Mutating a minibinder against a Nocardia DUF6907 protein

The target is a DUF6907 domain-containing protein from Nocardia, and the starting design is a helical minibinder of 63 residues.

Target sequence: MLVCPEWCVDHREAPDASAPDEDAAHWGPKRTLVIPPPPGADETSVVVQACAFDDFGSRWCCVDLVLPDEDWVQLPQSLAYRAATLLVSAADTCDAVGAVAGPCPSWCESGRRAHPDDGSALHSSQKTLLRSDEPSERDLLSVQVFADDEKGARTTNIDLWLQSGVVTLTADQARLLAGLIQDEAKRLPPVKR

Starting design: MRRSRAEKYRKKRRRRRTQDEIIDEFAEAIEAGRWAEAKRNHKFSEAQIDRLAMLALSRLANR

The predicted pose of the binder on its target:
Amino acid sequence: MLVCPEWCVDHREAPDASAPDEDAAHWGPKRTLVIPPPPGADETSVVVQACAFDDFGSRWCCVDLVLPDEDWVQLPQSLAYRAATLLVSAADTCDAVGAVAGPCPSWCESGRRAHPDDGSALHSSQKTLLRSDEPSERDLLSVQVFADDEKGARTTNIDLWLQSGVVTLTADQARLLAGLIQDEAKRLPPVKR
Amino acid sequence: MRRSRAEKYRKKRRRRRTQDEIIDEFAEAIEAGRWAEAKRNHKFSEAQIDRLAMLALSRLANR
Repeated sequence: MLVCPEWCVDHREAPDASAPDEDAAHWGPKRTLVIPPPPGADETSVVVQACAFDDFGSRWCCVDLVLPDEDWVQLPQSLAYRAATLLVSAADTCDAVGAVAGPCPSWCESGRRAHPDDGSALHSSQKTLLRSDEPSERDLLSVQVFADDEKGARTTNIDLWLQSGVVTLTADQARLLAGLIQDEAKRLPPVKR
Repeated sequence: MRRSRAEKYRKKRRRRRTQDEIIDEFAEAIEAGRWAEAKRNHKFSEAQIDRLAMLALSRLANR
């Protein structure tokens, strides 16, 4: 029988009493980034949570990222750190761009194509994928930077896609989320050699 | 080797459409003249829909 991780605050016992260490699960405290809505819109959030899953005396640990409607992804420790790095890099990309509409940002993939010349534009970076090492698994998440030009102003945002849901983050929110991910990843045991 | 333990023992998860599948759905809706209906049938913000529409139009242009 595996002992609860030190960070465990909730767990599920194995469903088959004859296999008591099969399909057990453990959860740490939820850490929530709340994204304040614009007026008239619904609030959204991202939950970050350490998890462990047991199989025949072995334990697999991950960081769970959860959007509303149970859209989630599970990141082993190394991939959780890489996800945090992608978010910080996207935030740095946003910060390098000014707040005034003008020429395409250097990272703009949409700028290689024709843009409307009516003073509005939508610029997108290349999408950055985080992939599992498992060949049959879907991409775990993606990060993409957008710049939206309207009425002479430029606003940047980061879209974080999990499975089918998206959260739109400012640079500051992406850094806060990266910090939550790193903090929960540190709770997980290091990968042994 | 065996399948990932994560796949075997993860909490239950409904199958969901990926971003790529959603972009393809939007591209099909644009071609069929059903864009207004398609965008009302999602939980995305207007800004997120505009970004998805741009990505869908890019896919149509690259066929």

Every structure and outcome here is a computational prediction, untested by experiment.

The binder's basic N-terminal region meets an acidic and aromatic patch: its R2 and K8 pair with target D55, A6 rests on target W60, and K11 and R13 lie against target W72. An arginine-rich loop runs past target D69, R138 and Q163 into helix 2. Binder Q19, I22, F44 and L52 gather around target W161, while helix 4 lies across the strands bearing target L122, F146, D159, V166 and T168. Each variant is made from the best design so far, the incumbent, and compared with it.

Variant 1. Q48R and L52I both alter helix 4, where Q48 rests on target V166 and hydrogen bonds to target T168, and L52 leans on target W161. If these mutations are made, binding is predicted to be far poorer, and they are dropped. No reliable bound arrangement emerges. A longer, charged side chain at 48 or a beta-branched one at 52 could spoil the fit against the strands, but this pair cannot separate the two.

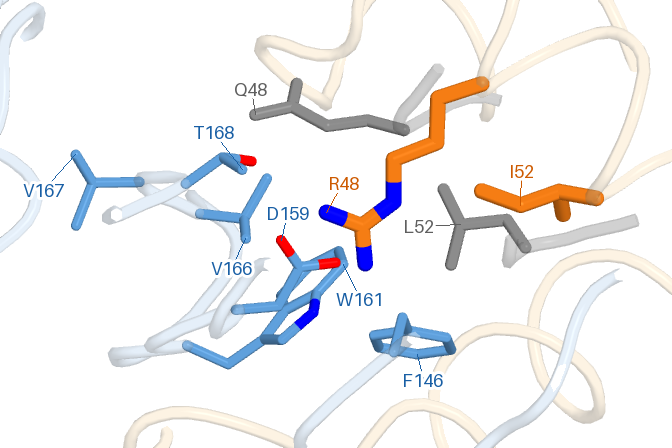
Q48R and L52I are laid onto the earlier design's pose near target W161, V166 and T168, with old side chains gray, new ones orange and target residues blue. Each close-up shows one of several predicted models, with close polar atoms joined by dashes; some don't hold up in repeat predictions, and the text doesn't count them.

Variant 2. K43Y replaces a lysine in the loop before helix 4 that forms a salt bridge with target D69. The predicted affinity trails that of the incumbent, so K43 stays. The tyrosine finds no lasting partner, and binder R59 now sits near the similarly charged target K127. Giving up a charge pair for an unused ring plausibly explains the loss.

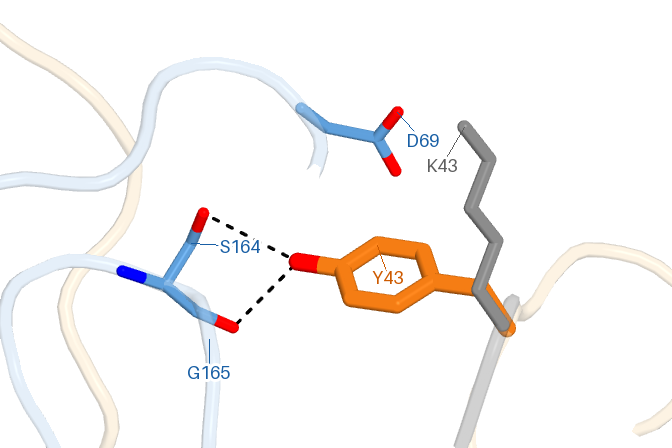
K43Y is shown with target D69, S164 and G165.

Variant 3. Y9D, K11D, R13H and F44V arrive together. In helix 1, Y9 touches target D23, and K11 pairs with target D64 and rests on target W72. In the loops, R13 hydrogen bonds to the backbone of target W72 and contacts target Q163, while F44 covers target W161 and V166. This variant is expected to bind far less strongly and is discarded. Its position on the target is uncertain. New carboxylates near an acidic surface and lost aromatic packing are both reasonable suspects.

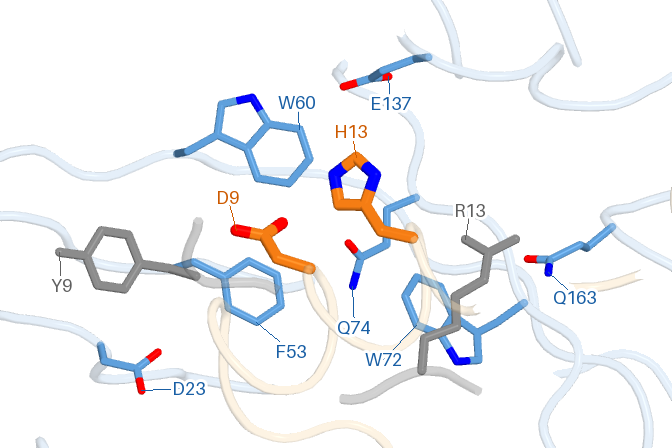
R13H and Y9D are laid onto the earlier design's pose beside target D23, W72 and Q163.

Variant 4. Q48R alone replaces the glutamine that contacts target V166 and T168. With this mutation, modelled binding is far poorer, and Q48 is retained. Again the binder cannot be placed reliably, so Q48R is enough to do the damage without L52I. The site probably suits a compact, neutral amide that can both pack and hydrogen bond better than it suits a long, charged arginine.

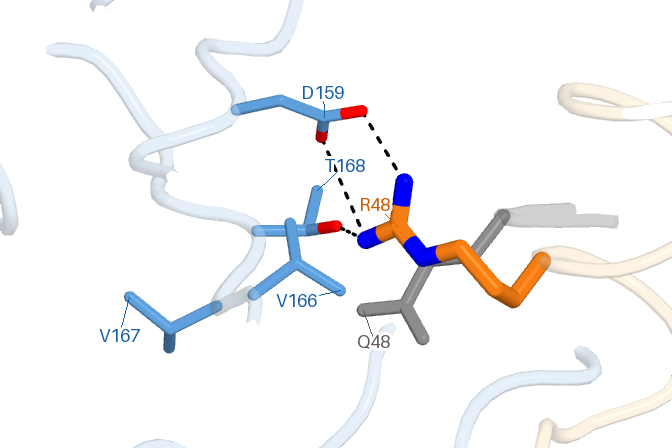
Q48R is shown with target D159, V166 and T168.

Variant 5. T18A trims the loop residue just before helix 2, which only grazes target R138 and Q163. The computed affinity falls below the incumbent's, and the mutation is left behind. The alanine still brushes target Q163, but the binder shifts: its R13 leaves target Q163, and its R16 loses a hydrogen bond to the backbone of target D69. Threonine often caps the start of a helix, so it may help position the neighboring loop.

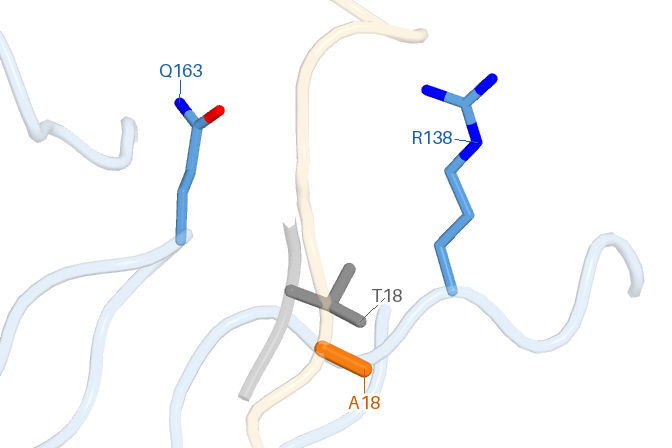
T18A is shown with target R138 and Q163.

Variant 6. D50K reverses the charge of a helix 4 residue that scarcely reaches target L122. The D50K variant is predicted to bind more strongly and becomes the incumbent. The lysine lies against target L122 and forms a salt bridge with target D148. Its length probably helps in both ways, offering methylene groups to the leucine and bringing a positive charge to a carboxylate that aspartate would repel.

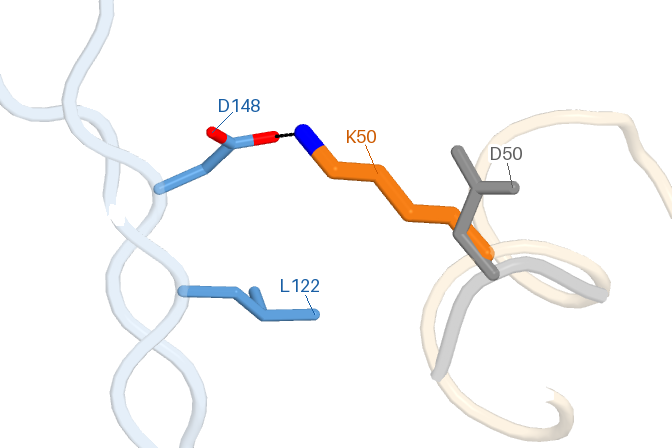
D50K is shown with target L122 and D148.

Variant 7. R2K, R13K, R17N and K43Y all fall in loops. In the incumbent, R2 has no stable partner, R13 rests on target W72 and bonds to its backbone, R17 skims target Q163 and S164, and K43 only brushes target D69. If these mutations are made, binding is expected to be poorer, so none is kept. K13 preserves the arginine's contacts, N17 makes only glancing ones, and K2 and Y43 engage nothing steadily. The binder shifts and its R16 comes off target Q163, which may matter, but the contacts do not identify a responsible mutation.

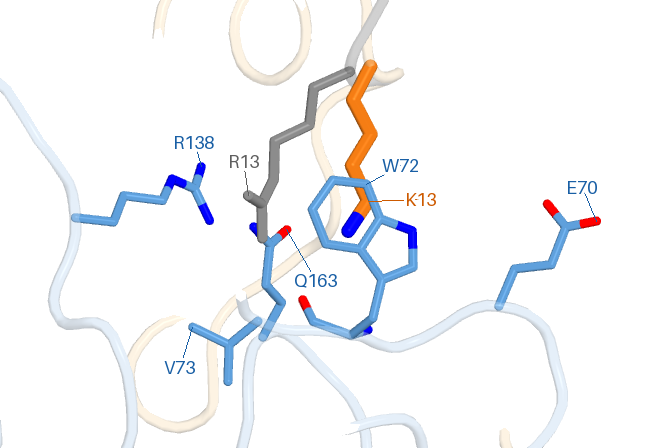
R13K is shown with target E70, W72 and Q163.

Variant 8. R16K and R17P change the loop leading into helix 2. R16 hydrogen bonds to the backbone of target D69 and E70 and rests on target Q163, while R17 lightly touches target Q163 and S164. The predicted affinity exceeds the incumbent's, and both mutations are carried forward. K16 keeps the contacts with target D69 and Q163, and its backbone bonds to target R138. P17 settles against target S164 and makes a backbone hydrogen bond to it. Proline may hold the loop in a suitable shape, although neither mutation is tested alone.

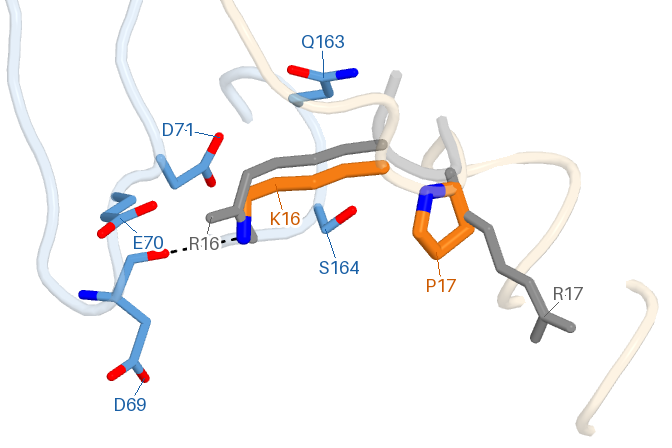
R16K and R17P are shown with target D69, E70, Q163 and S164.

Variant 9. R5N, K16E, Q19S and Q48L span the interface. R5 in helix 1 grazes target D55, and K16 engages target D69, R138 and Q163. Q19 in helix 2 bonds to target K127 and lies on target W161, and Q48 meets target V166 and T168. The variant is predicted to bind far less strongly and is set aside. It yields no dependable complex. Leucine cannot make the side-chain hydrogen bond of Q48, and glutamate at 16 would face an acidic target loop, so either could contribute.

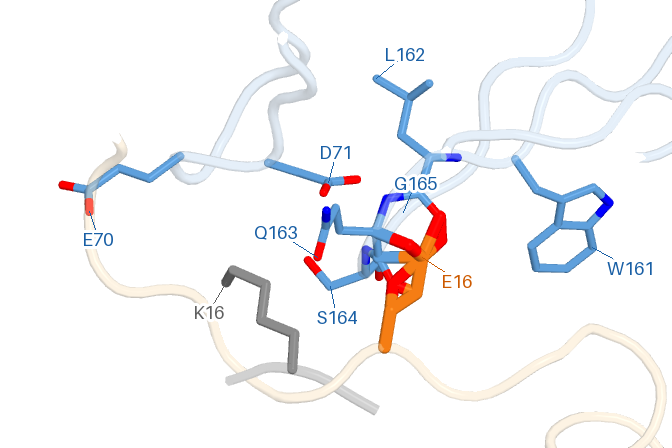
K16E is shown with target E70, D71 and Q163.

Variant 10. R10G, K16R, R34S and M54F are combined. R10 in helix 1 pairs with target E137, K16 holds target D69, R138 and Q163, R34 in helix 3 has no regular contact, and M54 in helix 4 nestles against target A114, L122 and F146. With these mutations, modelled binding is comparable, and the incumbent stands. R16 keeps the lysine's contacts and adds the backbone of target E70, F54 rests on target L122, and G10 and S34 have no steady partners. Position 16 seems to accept either basic residue, though opposing effects could be cancelling.

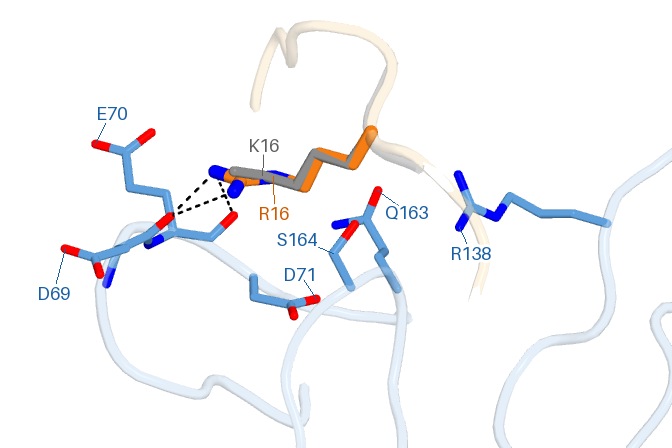
K16R is shown with target D69, E70, R138 and Q163.

Variant 11. K11R, T18S, Q19H and K50L are made together. K11 now has no consistent partner, T18 skims target R138 and Q163, Q19 contacts target K127 and W161, and K50 engages target L122 and D148. Their computed affinity trails the incumbent's, and they are dropped. R11 and S18 touch the target only lightly. H19 stays on target W161 and hydrogen bonds to it in place of target K127. L50 loses the salt bridge and hardly reaches target L122, a likely cause given the benefit of D50K.

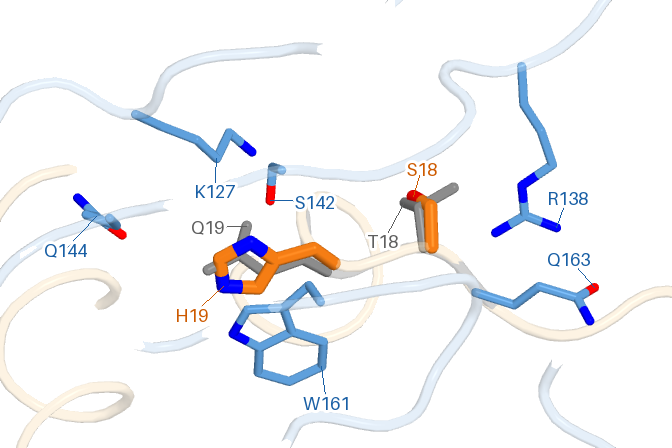
Q19H and T18S are shown with target K127, R138, W161 and Q163.

Variant 12. Q19R, at the residue touching target K127 and W161, accompanies K50E, R51L and L55M in helix 4. K50 pairs with target D148, and L55 brushes target Q144 and F146. R51 lies across target L122 and F146, pairs with target D159 and hydrogen bonds to target T168. The variant is expected to bind far less strongly and is rejected. No trustworthy placement is found. Removing the positive charges facing target D148 and D159, and making one of them negative, is a plausible explanation.

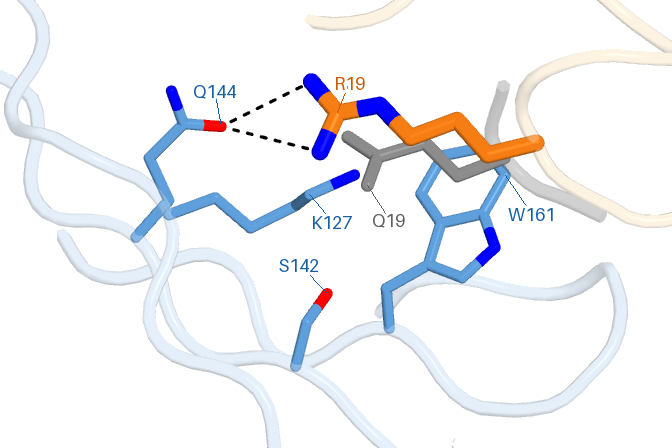
Q19R is shown with target K127, Q144 and W161.

Variant 13. M54F alone replaces the methionine lying against target A114, L122 and F146. If it is made, binding is predicted to be comparable, so the incumbent remains. Of those partners, the ring keeps only target L122. Either hydrophobic side chain apparently serves, so a shorter list of contacts need not mean a worse design.

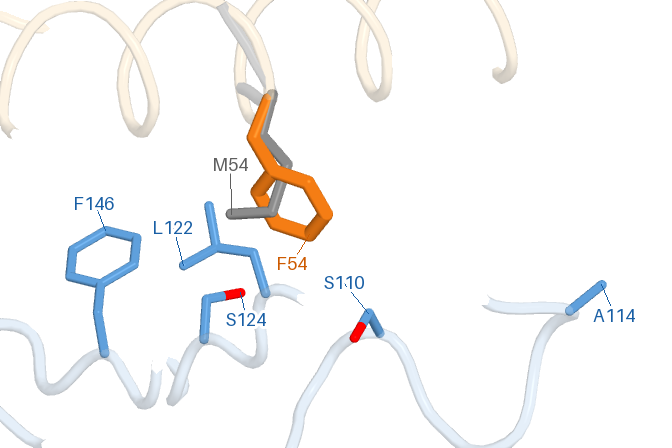
M54F is shown with target A114, L122 and F146.

Variant 14. Q19P, W35F, S45T and M54F come as a set. Q19 bonds to target K127 and rests on target W161, W35 in helix 3 has no stable contact, loop residue S45 grazes target A41, and M54 meets target A114, L122 and F146. The modelled affinity exceeds the incumbent's, and all four mutations are adopted. P19 stays against target W161 without the hydrogen bond, T45 reaches target P38, F54 lies on target S110 and L122, and F35 remains unengaged. Elsewhere, binder R2 regains its salt bridge with target D55, A6 leaves target W60, and R59 approaches the positive target K127. Proline may steady the start of helix 2, and threonine may add useful packing. M54F made little difference alone, and no single mutation can be credited.

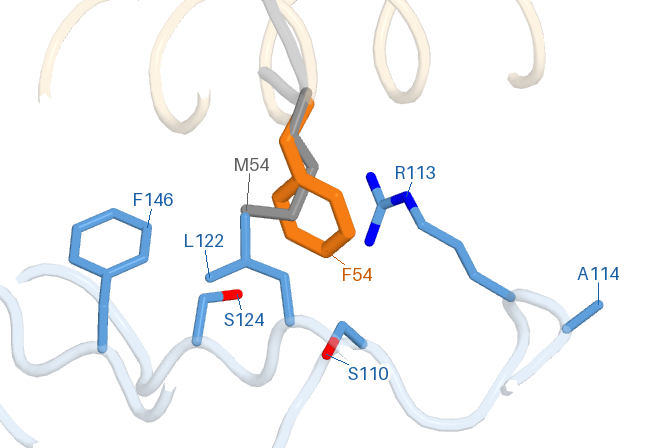
M54F is shown with target S110, A114, L122 and F146.

Variant 15. R5F, K16E, P17N and Q48A each replace an interface residue. R5 now rests on target W60, K16 engages target D69, E70, R138 and Q163, the P17 backbone bonds to target R138 and S164, and Q48 meets target V166 and T168. The variant is predicted to bind far less strongly and is not kept. With no credible complex to inspect, the cause is uncertain. As in variant 9, it may be the negative charge at 16, the missing amide at 48, or both.

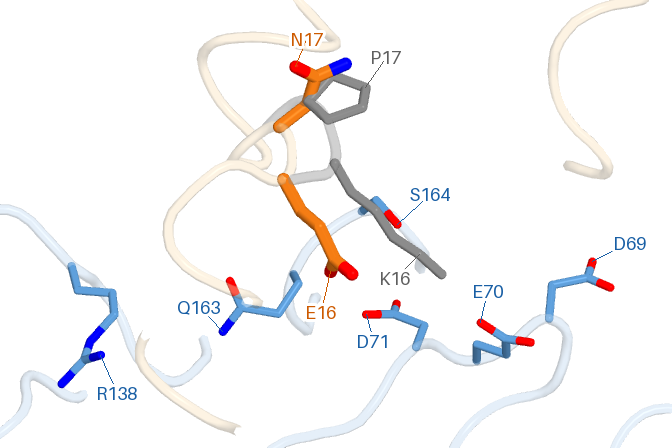
K16E and P17N are shown with target D69, E70, R138 and S164.

The best design is variant 14, which carries R16K, R17P, Q19P, W35F, S45T, D50K and M54F. It is predicted to bind far better than the starting design, and its interface is modelled with confidence.

Final design: MRRSRAEKYRKKRRRKPTPDEIIDEFAEAIEAGRFAEAKRNHKFTEAQIKRLAFLALSRLANR

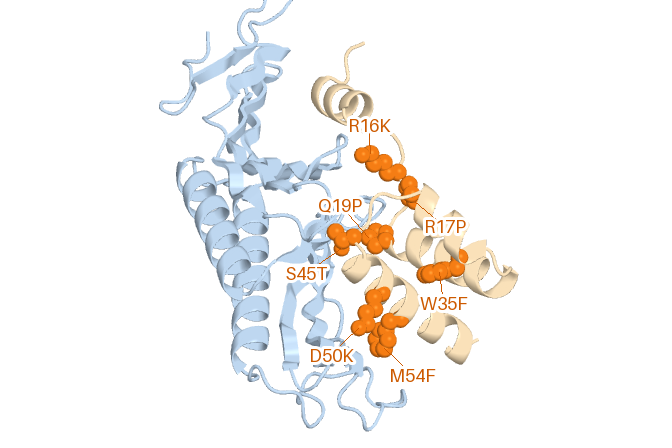
The final complex is shown with the target pale blue, the binder pale orange and the side chains that differ from the start as orange spheres.

Against this target, the predictions favor a helix 4 with glutamine at 48 for target V166 and T168, lysine at 50 for target D148 and E150, and arginine at 51 for target D159. Single mutations support the choices at 48 and 50, whereas the case for R51 rests on its contacts and one combined variant. Around target W161, the favored design has nonpolar side chains at binder positions 19, 22, 44 and 52, and beside target L122, position 54 takes methionine or phenylalanine. In the binder's loop, the predictions favor lysine or arginine at 16, threonine at 18 and, less certainly, proline at 17. They disfavor arginine at 48, alanine at 18 and tyrosine at 43. Combined variants also caution against other replacements of Q48, and against acidic residues at 9, 11, 16 or 50, where the binder faces the target's own carboxylates.